Researcher: The target is an Imm8 family immunity protein from Achromobacter, possibly just one domain: MKVLALKYLGFGNESLNSFAPDHPKNFCLWLDLSIGFLDEDDGDFFQVGICTPTWLAHQVSIRQVVVPRNLLIVEEFCFDVIKKKIEEIIMQSARDSGAESMAALSRYFSWEFDI

The starting antibody Fv is: VH: QVQLQESGPGLVKPSETLSLTCTVSGGSIDEYETEWGWIRQPPGKGLEWIGSIFSTGQKFYNPSLKSRVTISVDTSKNQFSLKMNSMTAADTAVYYCARLITWLDLRFLLFLNEVDHYWGQGTLVTVSS VL: QSALTQPPSVSGAPGQRVAISCTGSSALIGRRRWTHWYQQLPRTAPKLLIYGNDLRPSGVPDRFSGSQSGTSASLVITGLQPEDEADYFCQSYEVRSRYYVFGTGTKVTVL

In silico complex, binder last:
Amino acid sequence: MKVLALKYLGFGNESLNSFAPDHPKNFCLWLDLSIGFLDEDDGDFFQVGICTPTWLAHQVSIRQVVVPRNLLIVEEFCFDVIKKKIEEIIMQSARDSGAESMAALSRYFSWEFDI
Amino acid sequence: QVQLQESGPGLVKPSETLSLTCTVSGGSIDEYETEWGWIRQPPGKGLEWIGSIFSTGQKFYNPSLKSRVTISVDTSKNQFSLKMNSMTAADTAVYYCARLITWLDLRFLLFLNEVDHYWGQGTLVTVSS
Amino acid sequence: QSALTQPPSVSGAPGQRVAISCTGSSALIGRRRWTHWYQQLPRTAPKLLIYGNDLRPSGVPDRFSGSQSGTSASLVITGLQPEDEADYFCQSYEVRSRYYVFGTGTKVTVL
């Protein structure tokens, strides 16, 4: 079984280490991921939304129905918690083939080649 | 109904810093995941996106301008701002603030036939001695 | 840097159909990529005309329509009217770099 690795985690041109939302319990951030095999330099591009229940409830109150895709829901912004969970998902998504691994990742993260 | 209004100097000297503010009225800048942007248009030419900021503080910049641009938001004043350093004559343009249609609006909220989109009237900024 | 290319100008007589193309890379136009169209009358701010490839905001006449095929988007104006004489810009979003790209612009002239 090949080893998947997180090659990059950030958002836009900003380092995630230096950024925190103004309202750590009421936000939605879309993170950029590069995920690929440990023995390769390249990875595929993915995105995932990190949001809080308060933010999501507000969206529902405005729009009546929200069809959420590729969201991780957290009570509060914490970089280490978010990164750890992303890495756990990546590790659990490893399969025997590259195609199967990317399909497994696509259950959680928006993959740039999503079918 | 949401309205955007640019404010700032119409004349900037070469090498100095442009500072513009966009005031949002009739709605709140920070209640949703929304993207607020600056776009410019040199006289007789096309539109160029300068950069954007989300109400959460996330920032995105045109790579060709990134080294001299800063965008910020002040939610207490319902405003967002543009600073652009080292102005030259090539930076003479009409500057617009706008609420942008985001990729997320279409992808995340697929059933909307309404999309929030607003542009200010624009303000001419001339760079001249 | 990615670019969106449009013809510099198109023209038509009143009542005719004109089409404006917008071409770019698959990073800008294609599956799960959305193109928007703006109309800009002289000395005014751009006005949203089409969003999400083919959706019209309230108040835009149905003689304006948009479509996408391959790495090309198209704006079609049927029943061309004198007030349609304006500049038209397509706009896309580069997902990996998270930035907005406007097309080169097309001047529509009504003969």
């Amino acid at each position: 079984m090949k080893v998947l690795a997180l090659k990059y985690l950030g958002f836009g041109n900003e380092s995630l280490n230096s950024f925190a939302p103004d309202h750590p319990k009421n936000f939605c951030l879309w993170l950029d991921l590069s995920i690929g095999f440990l023995d390769e330099d390249d990875g595929d591009f993915f995105q995932v939304g990190i949001c809080t229940p308060t933010w999501l409830a507000h969206q529902v109150s405005i729009r009546q129905v929200v069809v959420p895709r590729n969201l991780l829901i957290v009570e509060e912004f914490c970089f280490d918690v978010i990164k750890k969970k992303i890495e756990e998902i990546i590790m659990q998504s490893a399969r025997d083939s590259g195609a199967e691994s990317m399909a497994a990742l696509s259950r959680y993260f928006s993959w740039e080649f999503d079918i | 109904q949401v309205q955007l209004q640019e404010s700032g100097p119409g004349l900037v000297k070469p090498s100095e810093t442009l500072s513009l503010t966009c005031t949002v009225s009739g709605g709140s800048i920070d209640e949703y995941e929304t993207e607020w942007g600056w776009i410019r248009q040199p006289p007789g030419k096309g539109l160029e996106w300068i950069g954007s900021i989300f109400s959460t503080g996330q920032k995105f910049y045109n790579p060709s301008l990134k080294s001299r641009v800063t965008i910020s938001v002040d939610t207490s004043k319902n405003q967002f701002s543009l600073k652009m350093n080292s102005m030259t004559a090539a930076d003479t343009a009409v500057y617009y603030c706008a609420r942008l249609i985001t990729w997320l609006d279409l992808r995340f909220l697929l059933f909307l036939n309404e999309v929030d989109h607003y542009w200010g009237q624009g303000t001419l900024v001339t760079v001249s001695s | 840097q990615s670019a969106l290319t449009q013809p510099p100008s198109v023209s038509g007589a009143p009542g005719q159909r004109v089409a404006i193309s917008c071409t770019g890379s698959s990073a800008l136009i294609g599956r799960r990529r959305w193109t928007h169209w703006y109309q800009q009358l002289p000395r005014t701010a751009p006005k949203l005309l089409i969003y999400g490839n083919d959706l019209r905001p309230s108040g835009v006449p149905d003689r304006f329509s948009g479509s996408q095929s391959g790495t090309s988007a198209s704006l079609v104006i049927t029943g061309l009217q004198p007030e349609d004489e304006a500049d038209y810009f397509c706009q896309s979003y580069e997902v990996r770099s998270r930035y907005y790209v406007f097309g080169t612009g097309t001047k529509v002239t009504v003969l």

Where is the site?

Modeller: It spans strands bearing Leu29, Trp30 and Asp32, a helix with Trp55, His58, Gln59 and Arg63, and loops including Arg69 and Ser110 to Ile115. Antibody residues carry HC or LC, for heavy or light chain, and are numbered sequentially along each; unlabelled residues are the target's. Every structure and outcome here is computed, not measured. The starting Fv, our working design, has no reliably predicted placement.

Researcher: What about HC aspartate 30 to glutamate, tyrosine 32 to methionine and tyrosine 61 to glutamate?

Modeller: Computed binding holds level. The placement stays uncertain, so contacts offer no explanation, and the working design stands.

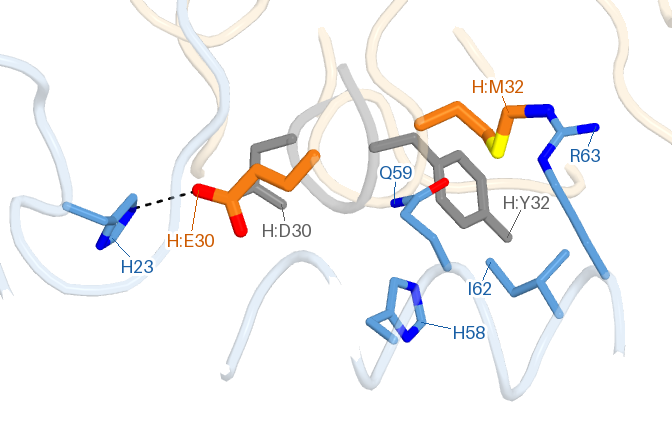
HC tyrosine 32 to methionine and aspartate 30 to glutamate near His58, Gln59 and Ile62, with old side chains gray, new ones orange and target residues blue. In every panel, a dashed line is a polar contact in that particular model; some don't hold up in repeat predictions, and the text doesn't count them.

Researcher: HC arginine 107 to alanine, with LC arginine 98 to glycine?

Modeller: That variant comes out behind in the prediction and is dropped. Two positive charges go, but without a dependable pose the cause is unclear.

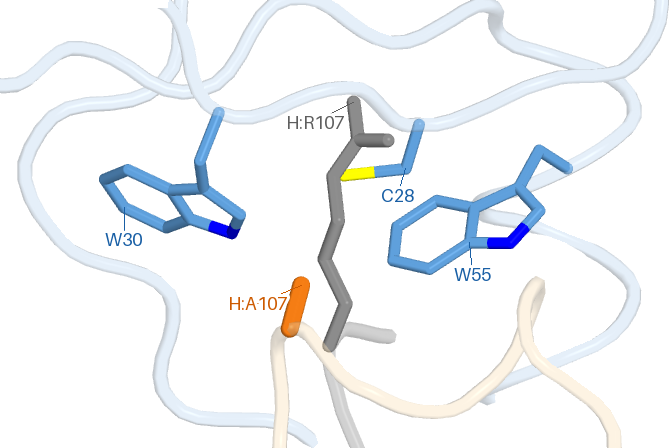
HC arginine 107 to alanine near Cys28, Trp30 and Trp55, with the old binder overlaid on the new pose.

Researcher: LC serine 97 to leucine?

Modeller: The prediction hardly moves. The greasier side chain leaves the placement unsettled and isn't kept.

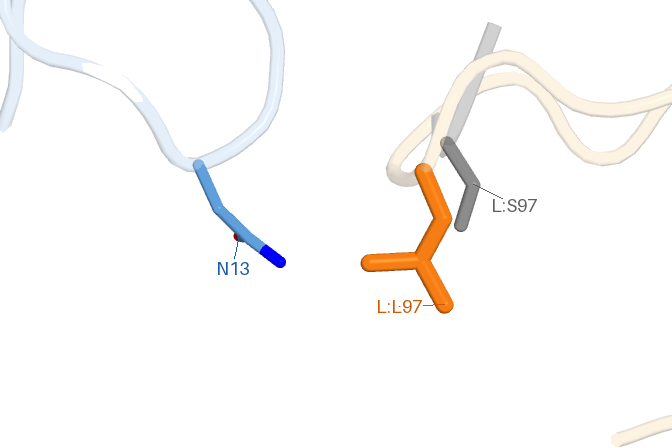
LC serine 97 to leucine near Asn13.

Researcher: HC serine 55 to asparagine, in CDR-H2?

Modeller: Computed binding is about the same. One small polar group replaces another, no clear pose emerges, and the serine stays.

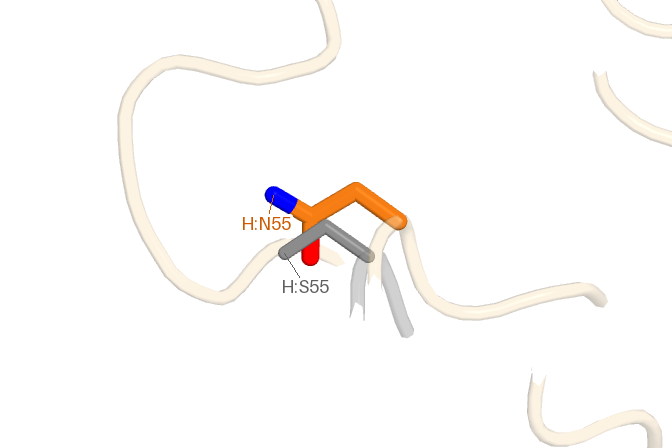
HC serine 55 to asparagine, with no target residue close enough to draw.

Researcher: HC glutamate 31 to leucine and tyrosine 32 to methionine?

Modeller: They draw level in the prediction. Making CDR-H1 less polar gives no trustworthy placement, so neither is retained.

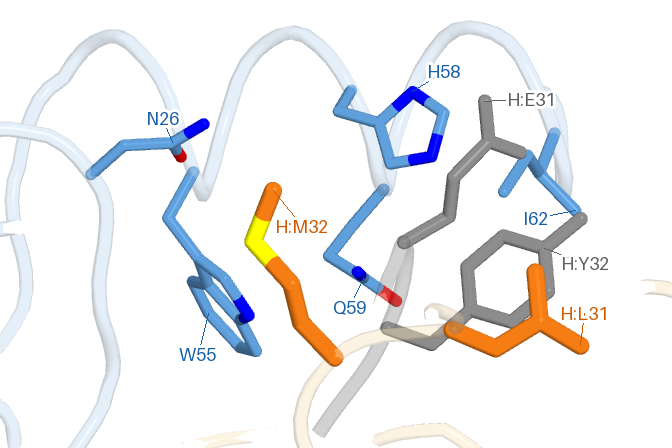
HC glutamate 31 to leucine and tyrosine 32 to methionine near Trp55, His58, Gln59 and Ile62.

Researcher: LC arginine 32 to glycine?

Modeller: Computed binding goes up, and this becomes the working design. There is now a credible pose, with LC Gly32 just grazing Glu112. Since glycine contributes so little contact, I infer that removing bulk or freeing the backbone lets CDR-L1 settle.

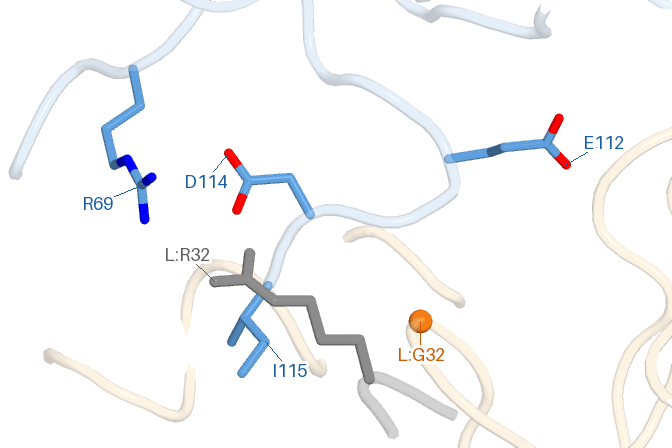
LC arginine 32 to glycine near Arg69, Glu112, Asp114 and Ile115.

Researcher: HC arginine 107 to lysine, with LC valine 95 to isoleucine and serine 97 to leucine?

Modeller: This variant comes out ahead in the prediction, and all three carry forward. HC Lys107 keeps the arginine's hydrogen bond to Ser110 and adds one to the Asp114 backbone; its compact amine may suit that loop. LC residue 95 shifts from Phe45 to Gln47, LC residue 97 has no lasting contact either way, and HC Trp103 now rests on Trp30. The credit can't be divided.

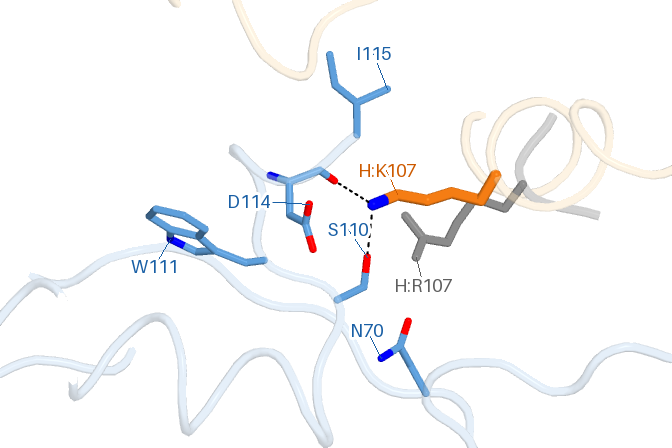
HC arginine 107 to lysine near Ser110, Trp111 and Asp114.

Researcher: HC aspartate 30 to glutamate, tyrosine 32 to phenylalanine and phenylalanine 54 to leucine?

Modeller: Computed binding goes up, giving a new working design. HC Tyr32 lay against Ile62; the phenylalanine, lacking a hydroxyl, nestles among Trp30, Trp55, Gln59, Val66 and Leu71, its backbone hydrogen-bonding to Gln59 and Arg63. HC Glu30 bonds to His58 and Gln59, where the shorter aspartate held nothing, while HC Leu54 only brushes Trp30. HC Glu31 gains a salt bridge to Arg63, though HC Trp103 and Phe108 leave Trp30. A closer grip on the helix plausibly explains the group's gain.

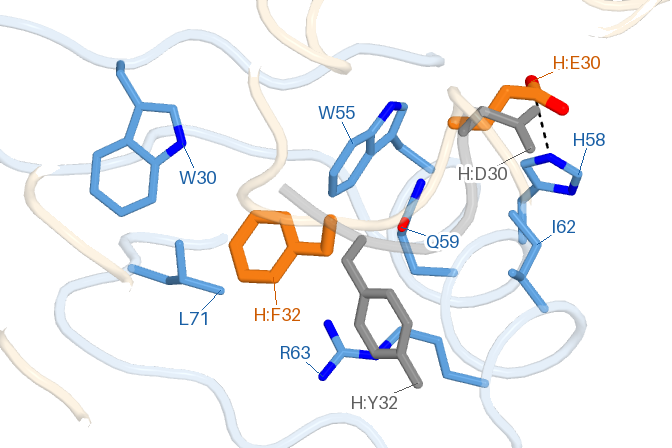
HC tyrosine 32 to phenylalanine and aspartate 30 to glutamate near Trp55, His58, Gln59 and Arg63, with the old binder overlaid on the new pose.

Researcher: HC glutamate 33 to glutamine?

Modeller: It comes out behind in the prediction, so glutamate stays. The glutamine sits against Trp30, which the glutamate only skimmed, but HC Glu30 lets go of His58. The missing negative charge may matter at a site containing Arg63 and Arg69.

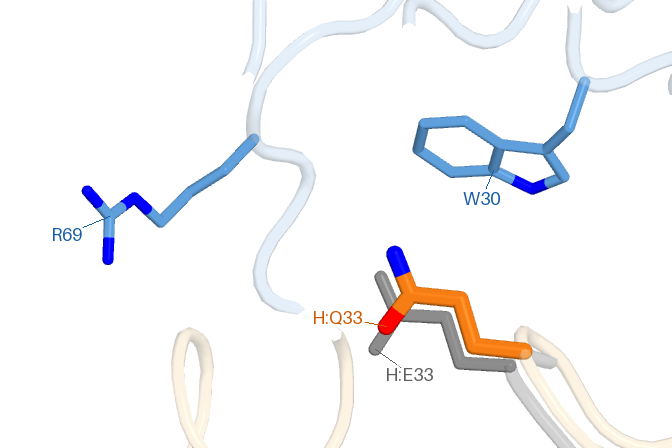
HC glutamate 33 to glutamine near Trp30 and Arg69.

Researcher: HC leucine 54 to phenylalanine, tryptophan 103 to tyrosine and phenylalanine 108 to tyrosine?

Modeller: Down goes computed binding, and the variant is discarded. HC Phe54 meets Trp30 more fully. HC Tyr103 trades packing on Glu112 for a bond to its backbone, and HC Tyr108 stays on Arg69 while bonding to Asn70 and Ser110. However, CDR-H1 loses its Arg63 salt bridge and its packing on His58 and Trp30. The new bonds may come at the helix's expense.

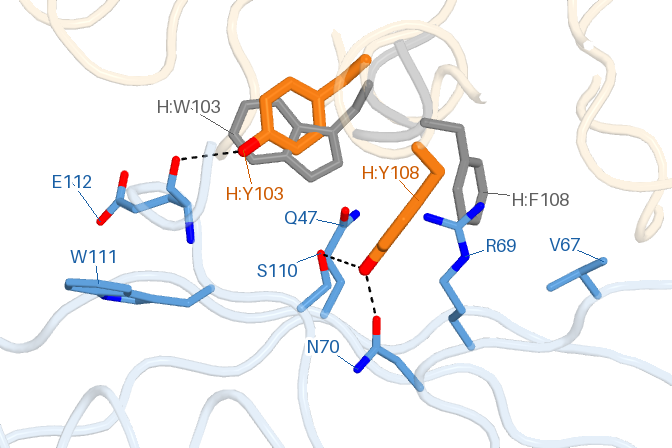
HC tryptophan 103 to tyrosine and phenylalanine 108 to tyrosine near Arg69, Asn70, Ser110 and Glu112.

Researcher: HC tryptophan 103 to tyrosine alone?

Modeller: Computed binding is essentially unchanged, and tryptophan remains. The ring moves from Glu112 to Gln47; contacts appear at Phe19, Leu29 and Trp30, while HC Glu30 releases the helix. So the preceding drop probably involves the other edits, and losing HC Glu30's contacts need not be costly.

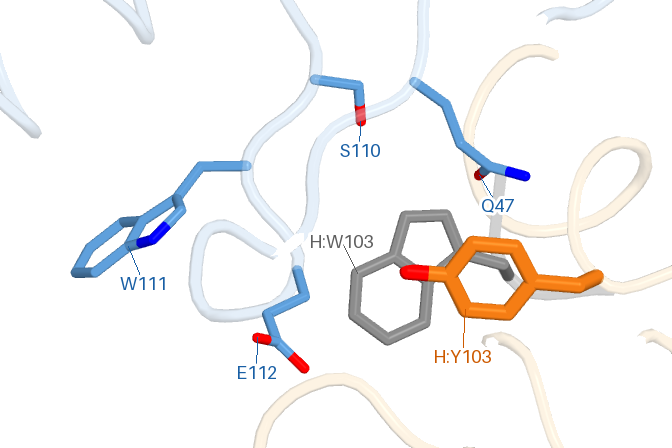
HC tryptophan 103 to tyrosine near Gln47, Trp111 and Glu112.

Researcher: HC phenylalanine 32 to methionine?

Modeller: Methionine comes out ahead in the prediction and joins the working design. It gives up Trp30 and Leu71, keeps Trp55, Gln59, Val66 and the backbone bonds, and adds packing on Arg63. HC Glu31 now leans on Ile62, and HC Glu33 pairs with Arg63. A flexible hydrophobic chain probably fits this helix better than a rigid ring. Earlier variants containing this methionine showed no gain, perhaps because they lacked a settled pose.

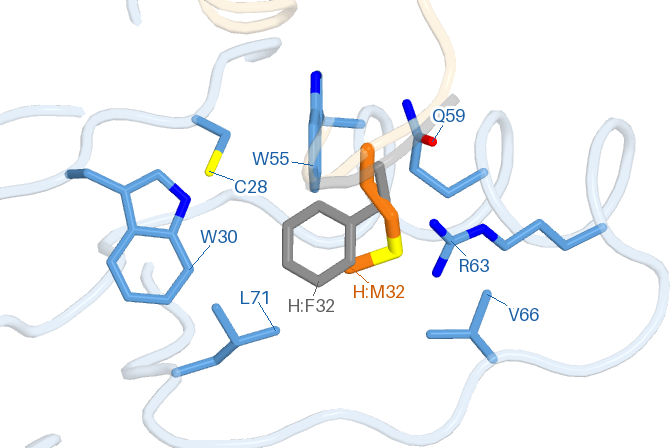
HC phenylalanine 32 to methionine near Trp55, Gln59, Arg63 and Val66.

Researcher: HC glutamate 31 to aspartate and threonine 56 to asparagine?

Modeller: The pair comes out behind in the prediction and isn't kept. HC Glu31 lay against Ile62 and Arg63, with a salt bridge to the latter; aspartate scarcely reaches the helix, and HC Glu30 and Met32 lose backbone bonds to Gln59. HC residue 56 swaps packing on Cys28 for a bond to its backbone. The shortened acid is a plausible cause, though it isn't isolated.

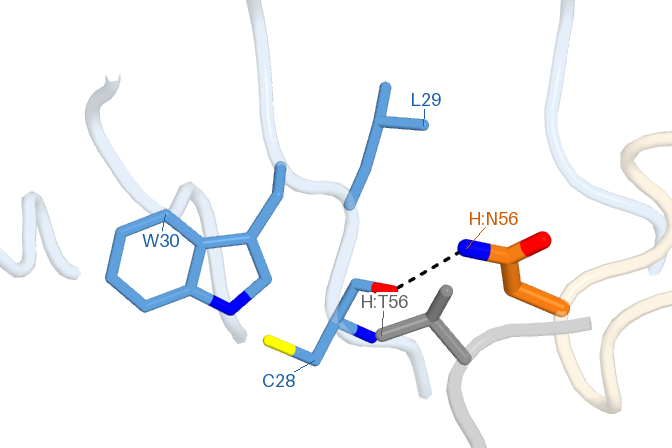
HC threonine 56 to asparagine near Cys28, Leu29 and Trp30.

Researcher: HC serine 55 to asparagine and glycine 57 to valine?

Modeller: Computed binding goes up, and both enter the working design. Neither old residue had a stable contact. HC Val57 now lies on Leu29, a natural hydrophobic partner, while HC Asn55 lightly touches Cys28, Trp30 and Trp55. HC Leu54 and LC Arg98 close onto Trp30, as HC Thr56 leaves Cys28. Better coverage of this strand may explain the gain. The asparagine was neutral alone, but on an unsettled design, so valine can't take sole credit.

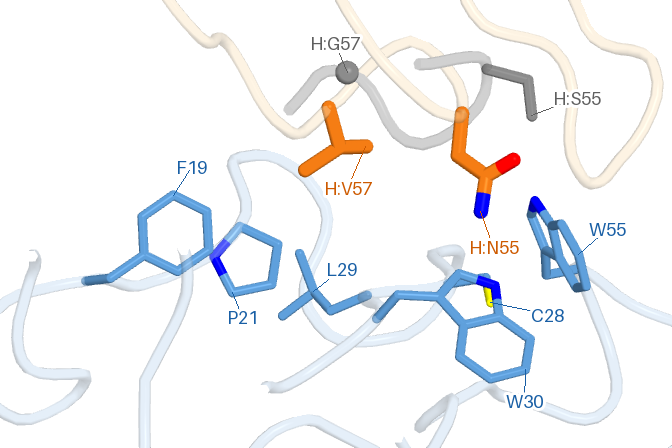
HC glycine 57 to valine and serine 55 to asparagine near Cys28, Leu29, Trp30 and Trp55.

Researcher: HC lysine 107 to arginine and phenylalanine 108 to tyrosine, with LC arginine 98 to proline?

Modeller: Computed binding goes down, so the working design stands. HC residue 107 exchanges bonds to Ser110 and the Trp111 and Asp114 backbones for one to Asn70. HC residue 108 slips off Arg69, just reaching Val67. LC Pro98 rests on Gly12, forfeiting the arginine's Asp32 salt bridge and its packing and backbone bond at Trp30. HC Glu33 also loses Arg63. Any of these could contribute.

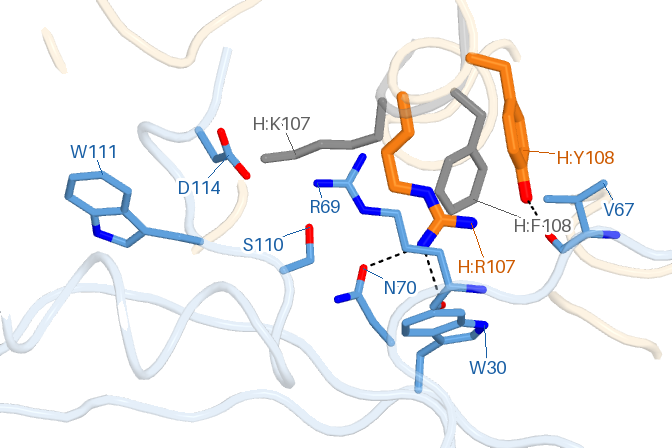
HC lysine 107 to arginine and phenylalanine 108 to tyrosine near Arg69, Asn70, Ser110 and Asp114.

Researcher: Which design is best overall?

Modeller: The one that gained HC Asn55 and Val57. It comes out far ahead of the start in the prediction, with a confidently modelled interface: VH: QVQLQESGPGLVKPSETLSLTCTVSGGSIEEMETEWGWIRQPPGKGLEWIGSILNTVQKFYNPSLKSRVTISVDTSKNQFSLKMNSMTAADTAVYYCARLITWLDLKFLLFLNEVDHYWGQGTLVTVSS VL: QSALTQPPSVSGAPGQRVAISCTGSSALIGRGRWTHWYQQLPRTAPKLLIYGNDLRPSGVPDRFSGSQSGTSASLVITGLQPEDEADYFCQSYEIRLRYYVFGTGTKVTVL

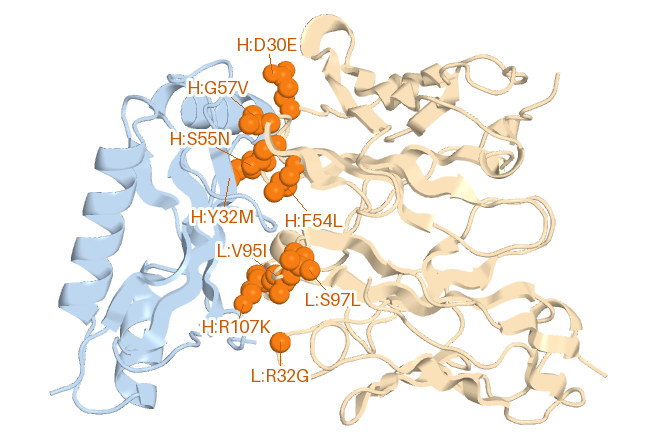
The final complex, with the target pale blue, the binder pale orange and side chains that differ from the start as orange spheres.

Researcher: What does this target want from a binder?

Modeller: On the helix, the predictions favor flexible, hydrophobic methionine at HC 32, flanked by glutamates at HC 31 and 33 that reach Arg63. On the strand, they favor aliphatic residues at HC 54 and 57 against Trp30 and Leu29, and arginine at LC 98 for Asp32. Along the loops, they favor lysine at HC 107, phenylalanine at HC 108 against Arg69, and glycine at LC 32, with LC Arg33 and Arg96 pairing with Glu112. HC 103 accepts tryptophan or tyrosine.

They argue against neutralizing HC Glu33. Less certainly, since these edits came in groups, they disfavor shortening HC Glu31, replacing LC Arg98 or putting tyrosine at HC 108.